Mutating a nanobody against a HicB-like antitoxin

The target is a HicB-like antitoxin protein from Companilactobacillus mishanensis, possibly just one domain of it: MKAVYPVTMIKCDRDYSPYYINIPDFDFSFHAENIVDAMETARQNICKRIMKLNREGKVIPKSNSIIPTTYQSDIITLIDIDTDKYLNLPEKKRFKVMF

The starting binder is this nanobody: QVQLQESGGGLVQAGGSLTLSCAVSGLTGRIVAMGWFRQAPGKEREFVAAINSLSGRTYYTDSVKGRFTISRDNAKNTVFLQMNSLKPEDTAVYYCAAMLPRDNPDLRRLGEYDYWGQGTQVTVSS

Here is the predicted structure of the unmutated complex.
């Protein structure tokens, strides 16, 4: 499954993992060390959530390539995902890429 | 010090409208969500509405969907609750709340909010 989702990022005033990332379509947020780590962590977690929703027979949020005008953040970007690429990565490689 | 001040409460007839507002002052960091909660006499404080400050995504308890609208003016650090078609069961003290950055927040959960206002009374009469 290929999709894109918008994400928001802000830089917080703290010493470690200062980036705060929000993924509105999945109600998911986390802290990251840098923007590259944030983008890869977002991709991995979106894929995990899509696979969980699919296993549970729940509705998967539709792909959204349009950034709504209501988004007000320091960084706003689209994250592309491919659940087939996620499943085909070795498990050790997937964990390394996440962190 | 961060302070939240609610305003706009009062007495209104059933079917009427009120607009609540909440101003945030003393803020030194980023707020990622704001919410409205309410507490009727003898009941626990319950979720009403919330807005993600970064995305503008809104959340409502079922009993207010289609009647209440939450919005934010980011330039003024103010959140609003437009309450239409008010019912006697909407009678409560309404509290504004603000959330600092946290992982996987549940905007409906009162325990995840870091700052609270003192509340404003809304009374809906028949």
């Amino acid at each position: 499954m290929k999709a894109v989702y918008p994400v928001t990022m802000i830089k917080c005033d703290r010493d470690y993992s200062p980036y705060y990332i929000n993924i509105p379509d999945f109600d998911f947020s986390f802290h990251a060390e840098n923007i590259v780590d944030a983008m890869e962590t977002a991709r991995q977690n979106i894929c995990k959530r899509i696979m969980k929703l699919n296993r549970e027979g729940k509705v998967i949020p539709k792909s959204n390539s349009i950034i709504p005008t209501t988004y007000q953040s320091d960084i706003i970007t689209l994250i592309d995902i491919d659940t087939d690429k996620y499943l085909n990565l070795p498990e050790k490689k997937r964990f390394k890429v996440m962190f | 010090q961060v302070q939240l001040q609610e305003s706009g409460g009062g007495l209104v007839q059933a079917g009427g409208s009120l607009t609540l507002s909440c101003a945030v002052s003393g803020l030194t960091g980023r707020i990622v969500a704001m919410g409205w909660f309410r507490q009727a006499p003898g009941k626990e404080r319950e979720f009403v509405a919330a807005i993600n400050s970064l995305s503008g995504r809104t959340y409502y308890t079922d009993s207010v969907k289609g009647r209440f609208t939450i919005s934010r003016d980011n330039a003024k650090n103010t959140v609003f609750l437009q309450m239409n078609s008010l019912k006697p069961e909407d009678t409560a003290v309404y509290y504004c709340a603000a959330m600092l950055p946290r992982d996987n927040p549940d905007l409906r959960r009162l325990g995840e909010y870091d700052y609270w206002g003192q509340g404003t009374q809304v009374t809906v009469s028949s």

Numbering is sequential along each chain, not by antibody convention. The target's site is mostly strands, including I10, Y20, N22, D27 through H31 and D74, with loop residues C12, P24 and T70 through Q72. All structures and outcomes here are computed, and no affinity has been measured. Each step mutates the baseline, the best binder so far, and is compared with it.

In CDR2, S55 rests against target P24 and Y71, its backbone hydrogen bonding to target T70. After S55D, how well does the nanobody bind? Probably better than before. D55 keeps the packing and adds a hydrogen bond to target N22, although binder Y59 loses hold of target D27. The carboxylate likely suits the asparagine's amide. S55D enters the baseline.

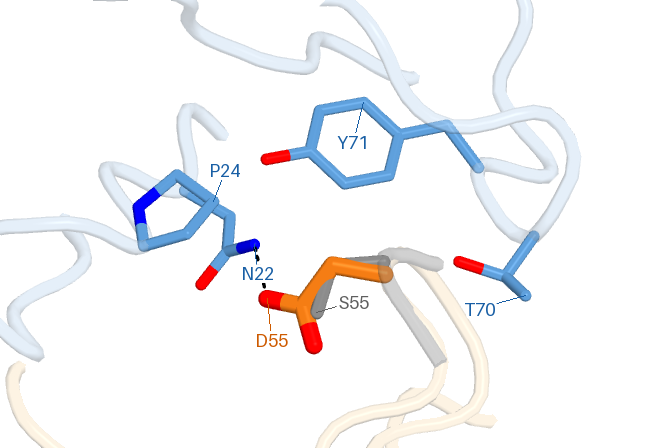
S55D beside target N22, P24, T70 and Y71, with the old side chain gray, the new one orange and target residues blue. Only one of the repeated predictions is pictured each time, with dashes for its possible hydrogen bonds; the text follows the consensus of the predictions, so the two can differ.

In CDR3, P101 lies against target C12 and Y20, while D103 touches target F30 and hydrogen bonds to target H31. Is the P101L, D103E variant worse? Yes, it is predicted to be far worse. L101 trades target C12 for I10, and E103 still bonds to H31, but binder N104 loses its backbone pairing with target S29. The longer side chains may displace the loop, though neither can be blamed alone.

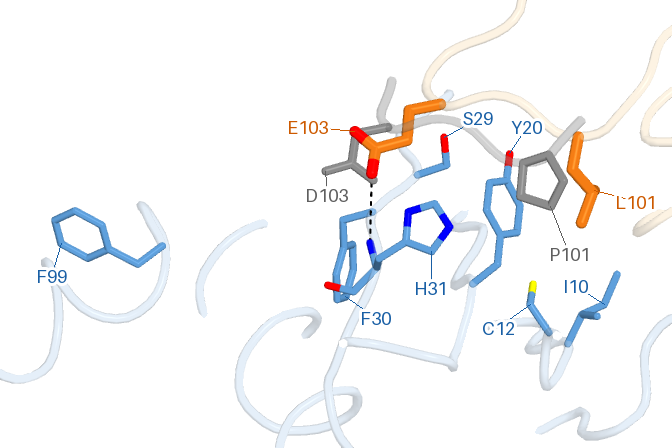
P101L and D103E with target I10, C12, Y20, S29, F30 and H31.

V32, in CDR1, packs against target Y20, to which the backbone of binder R102 hydrogen bonds. True or false: V32I with R102L changes binding very little. False; predicted binding improves. Both contacts persist and none is added, so the cause is unclear. Isoleucine may cover the aromatic ring better, but the two mutations share the credit, and both are kept.

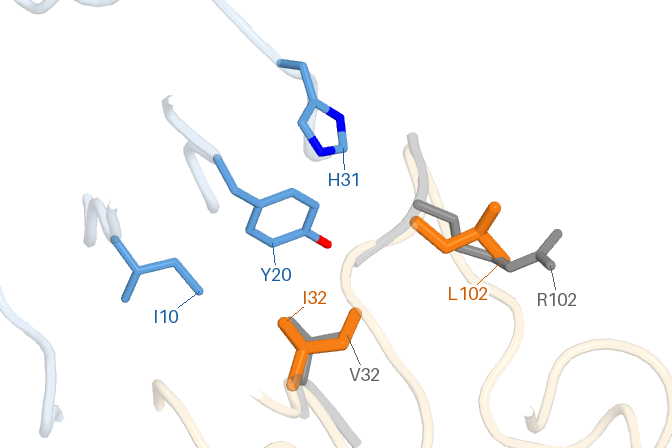
V32I and R102L near target I10, Y20 and H31.

D55 now bonds to target N22 and T70 and touches P24 and Y71. Would D55S set the binder back? Yes, modelled binding worsens sharply. Serine retains everything but the N22 bond, and binder R57 slips off target P24. This supports the idea that the carboxylate's reach to N22 matters.

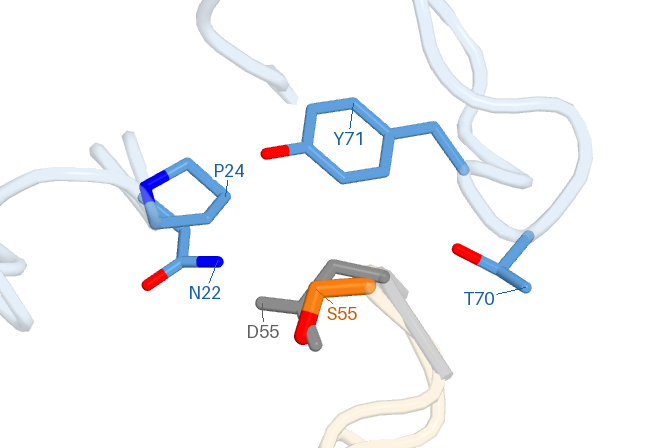
D55S with target N22, P24, T70 and Y71.

L54, in CDR2, nestles against target I10 and Y20 and pairs backbones with target Q72. How does the binder fare after L54T? Probably much less well. The nanobody shifts, and T54 hydrogen bonds to target N22, T70 and S73 instead. These polar contacts apparently cannot replace leucine's hydrophobic fit and backbone pairing.

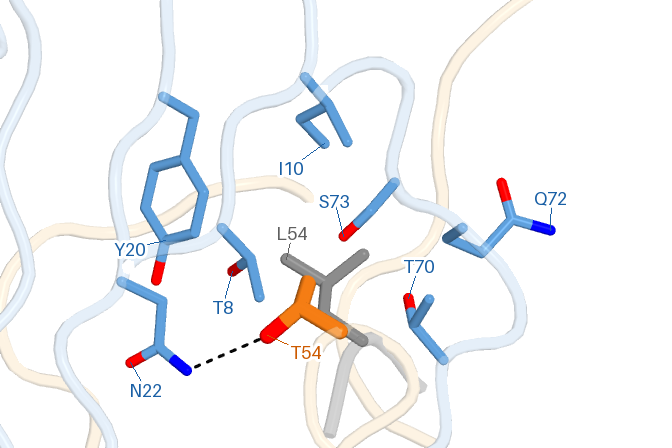
L54T among target I10, Y20, N22, T70, Q72 and S73.

R30 and R57 lie against target I10 and P24 and form salt bridges with target D74 and D27, respectively. Does R30P with R57G make a worse binder? Yes, far worse in the prediction, with no dependable bound structure. Losing both positive charges opposite the target's aspartates is a plausible cause.

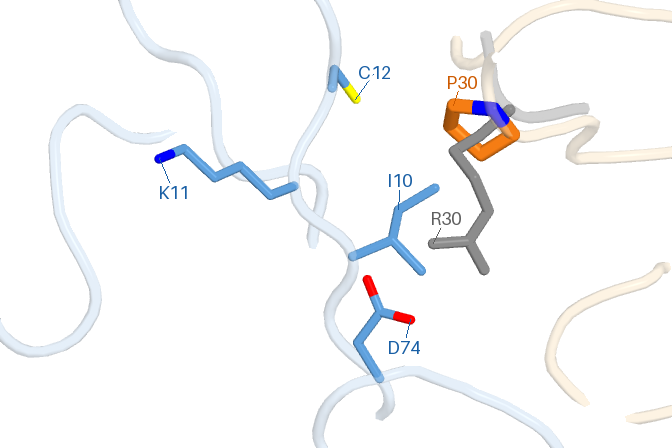
R30P, laid onto the earlier design's pose, near target I10, K11, C12 and D74.

L54 sits on target I10 and Y20, while binder P105 only grazes target Y20 and S29. True or false: L54R with P105L makes little difference. False; computed binding deteriorates badly, and the nanobody cannot be placed reliably. A long, charged arginine seems ill suited to that hydrophobic patch, though losing the rigid proline may contribute.

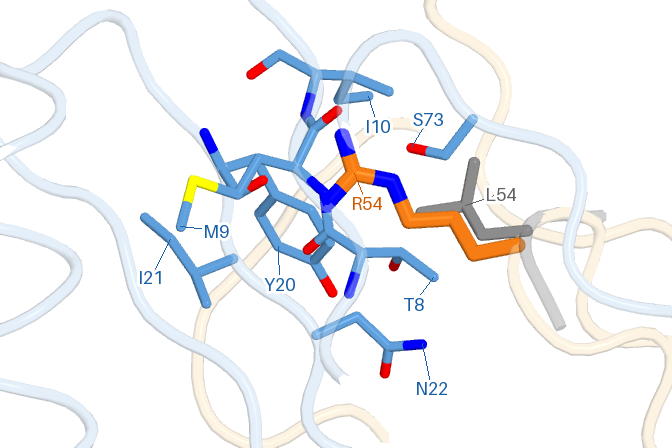
L54R, laid onto the earlier design's pose, near target T8, I10, Y20 and N22.

Close to L54 and its patch on target I10 and Y20, binder G56 brushes target T70. Would L54Y with G56L be a step backward? Yes, a large one by prediction, leaving no trustworthy arrangement. Both mutations add bulk, which may crowd this turn of CDR2.

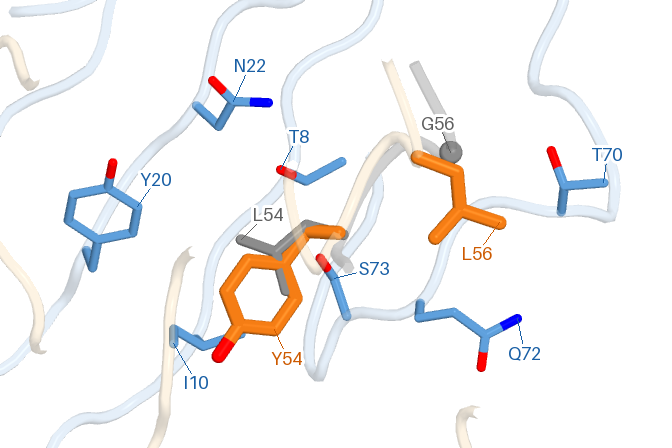
L54Y and G56L with target I10, Y20, N22, T70 and Q72.

R30 lies along target I10 and pairs its charge with target D74. After R30N alone, how well does the nanobody bind? Probably far less well. N30 merely skims the target, the salt bridge disappears, and binder L54 loses its backbone pairing with target Q72. Arginine's length and charge seem to steady the neighboring loop too.

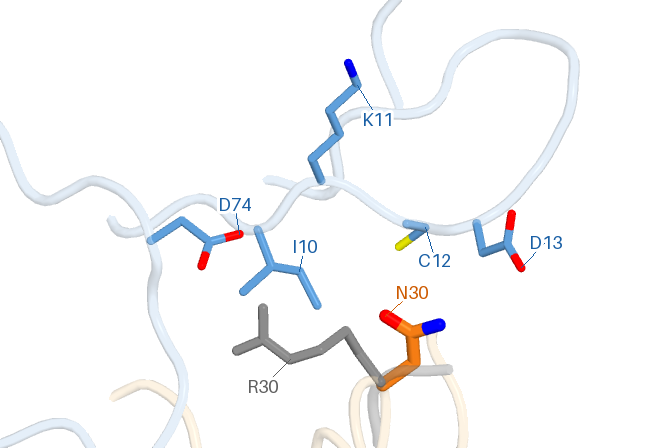
R30N near target I10, K11, C12 and D74.

L54F keeps a hydrophobic side chain where leucine meets target I10 and Y20. Is this variant worse than the baseline? Yes, it is expected to be much worse, and no convincing complex emerges. Hydrophobicity alone appears insufficient, as a broad, flat ring may not fit where branched leucine does.

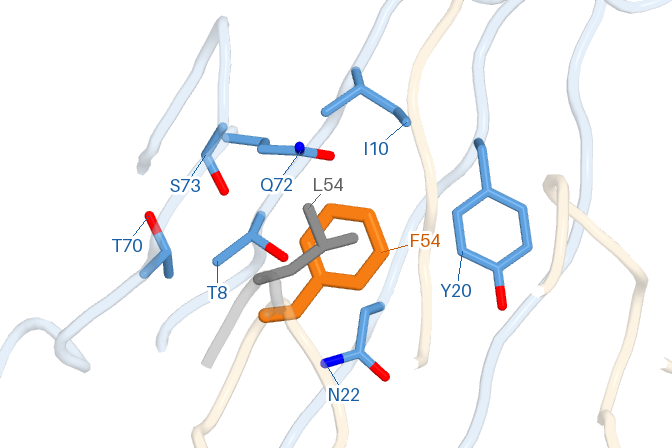
L54F among target T8, I10, Y20, N22 and Q72.

Now L54F, at target I10 and Y20, comes with L102G, where the binder's backbone bonds to Y20. True or false: binding hardly changes. False; predicted binding falls steeply, and the placement is uncertain. L54F does that by itself, so we learn little about the glycine.

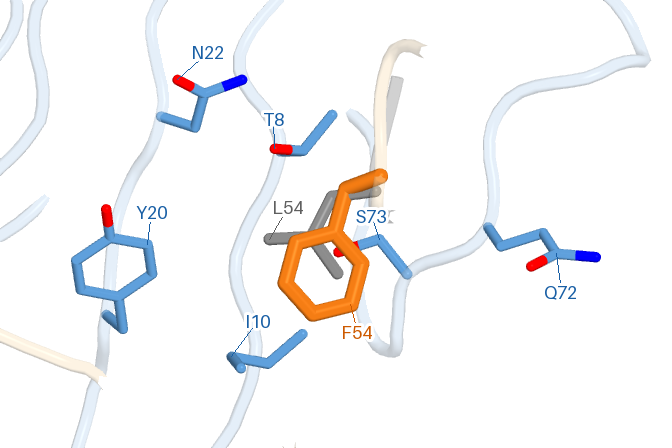
L54F with target I10, Y20, N22, Q72 and S73.

Neither L100 nor D114, both in CDR3, touches the target consistently. Would L100V with D114N be a step backward? No, the prediction is a step forward. The new residues also stay clear of the target, but binder R30 gains a hydrogen bond to the backbone of target K11, and binder N74 packs against target Q72. The effect is presumably indirect, perhaps through loop shape. Both mutations join the baseline.

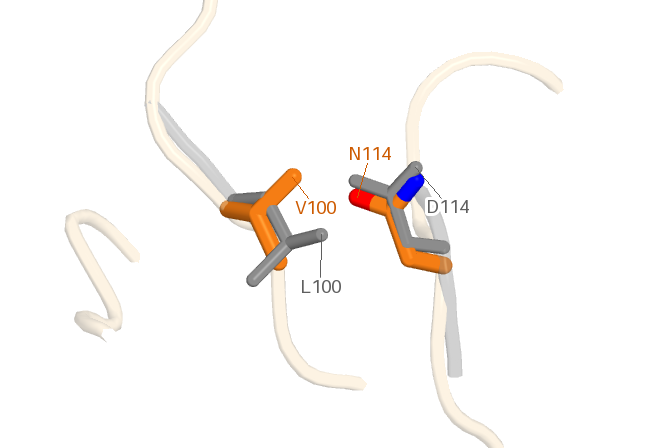
L100V and D114N, with no target residue close enough to be drawn.

Y59 makes only glancing contact with target D27, whereas binder N104 packs against target F28 and hydrogen bonds with S29. How good is binding after Y59R and N104I? Probably much poorer, with no credible docking. Isoleucine cannot make asparagine's side-chain bond to the target backbone, a likely cost, although Y59R may share the blame.

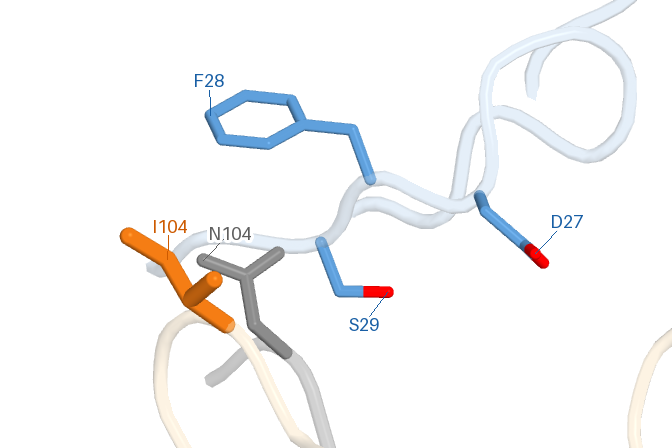
N104I beside target D27, F28 and S29.

R30 now engages target I10, K11 and D74, and binder P105 lightly touches target Y20 and S29. Is the R30N, P105G variant worse? Yes, computed binding is far worse, and its position on the target is unresolved. R30N already hurts alone, and glycine may also loosen CDR3.

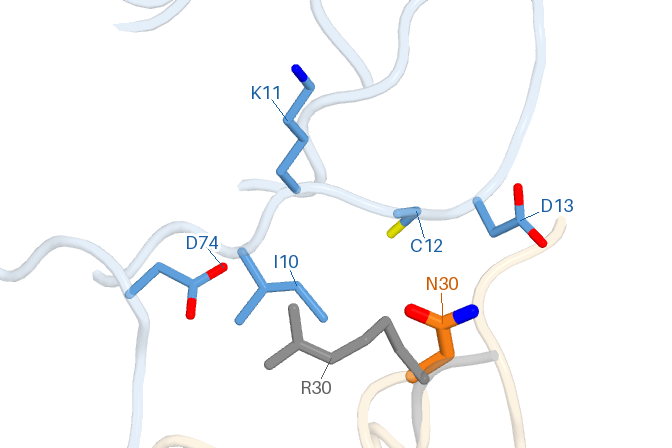
R30N with target I10, K11, C12 and D74.

D55 hydrogen bonds to target N22, and the backbone of binder L102 to target Y20. True or false: D55S with L102G leaves binding much the same. False; it is predicted to drop heavily, without a reliable bound structure. Serine alone is costly on an earlier baseline but still docks, so glycine's flexibility may add harm.

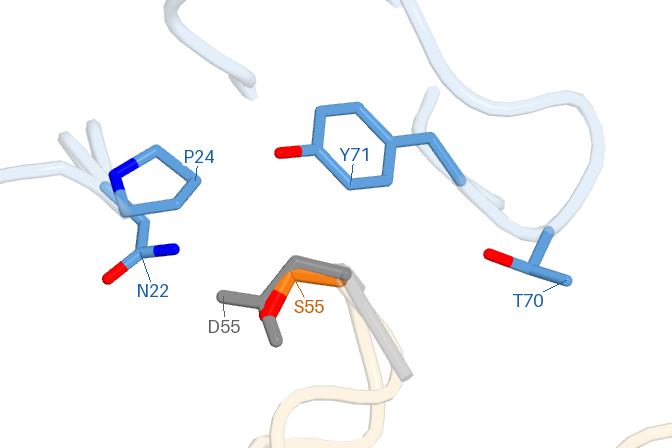
D55S near target N22, P24, T70 and Y71.

R57 rests on target P24 and forms a salt bridge with target D27. Would R57S set the design back? Yes, modelled binding worsens greatly. S57 has no lasting contact, and binder L54 and N74 lose their hydrogen bonds with target Q72. The long, positive side chain likely anchors CDR2 as a whole.

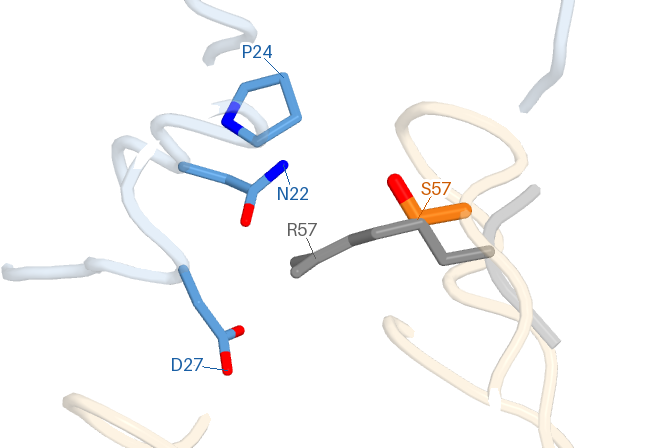
R57S with target N22, P24 and D27.

D55 bonds to target N22 and T70, and binder N104 engages target F28 and S29. After D55V and N104A, how well does the nanobody bind? Probably far less well. V55 still packs against target P24 and Y71 but loses its hydrogen bonds, while A104 keeps only a backbone pairing with target S29. Losing the polar side chains probably matters, though their shares cannot be separated.

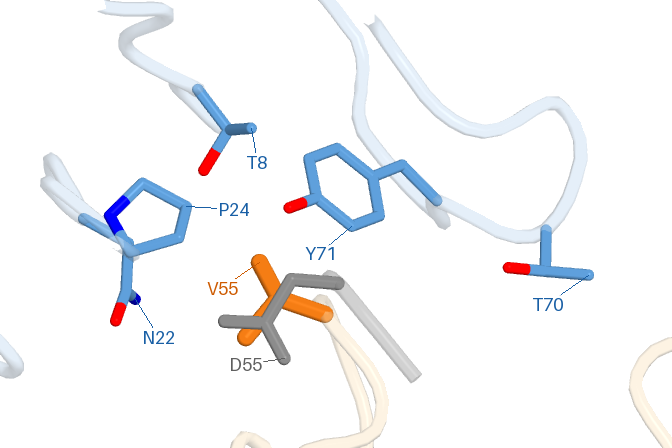
D55V near target T8, N22, P24, T70 and Y71.

The best design therefore carries V32I, S55D, L100V, R102L and D114N, and is predicted to bind far better than the start, with a confidently modelled interface: QVQLQESGGGLVQAGGSLTLSCAVSGLTGRIIAMGWFRQAPGKEREFVAAINSLDGRTYYTDSVKGRFTISRDNAKNTVFLQMNSLKPEDTAVYYCAAMVPLDNPDLRRLGEYNYWGQGTQVTVSS

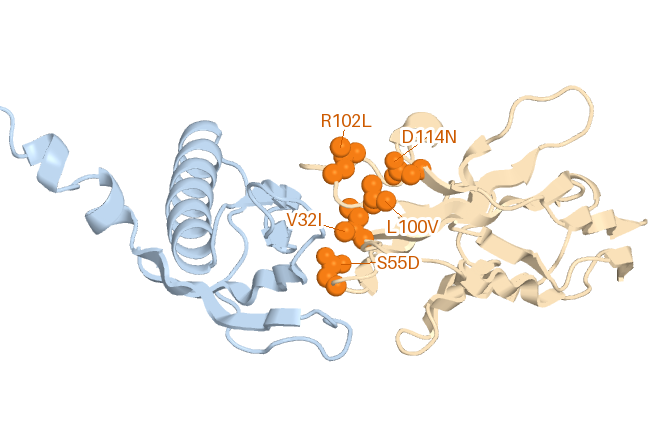
The whole final complex, with the target pale blue, the binder pale orange and side chains that differ from the start as orange spheres.

So what does this target want? The predictions favor long, positive side chains at binder positions 30 and 57, facing target D74 and D27, and aspartate at binder 55 to reach target N22. Between them, they favor leucine at binder 54, against target Y20 and paired with the backbone of Q72. Binder I32 and P101 also cover target Y20, while binder D103 and N104 offer short polar groups to target H31 and S29, although these positions, like 100, 102 and 114, change only in combinations.

The predictions argue against shortening or neutralizing either arginine, against serine at binder 55, and against smaller polar, charged or aromatic residues at binder 54. Residues that never touch the target still deserve attention, since changing them can improve the predicted interface.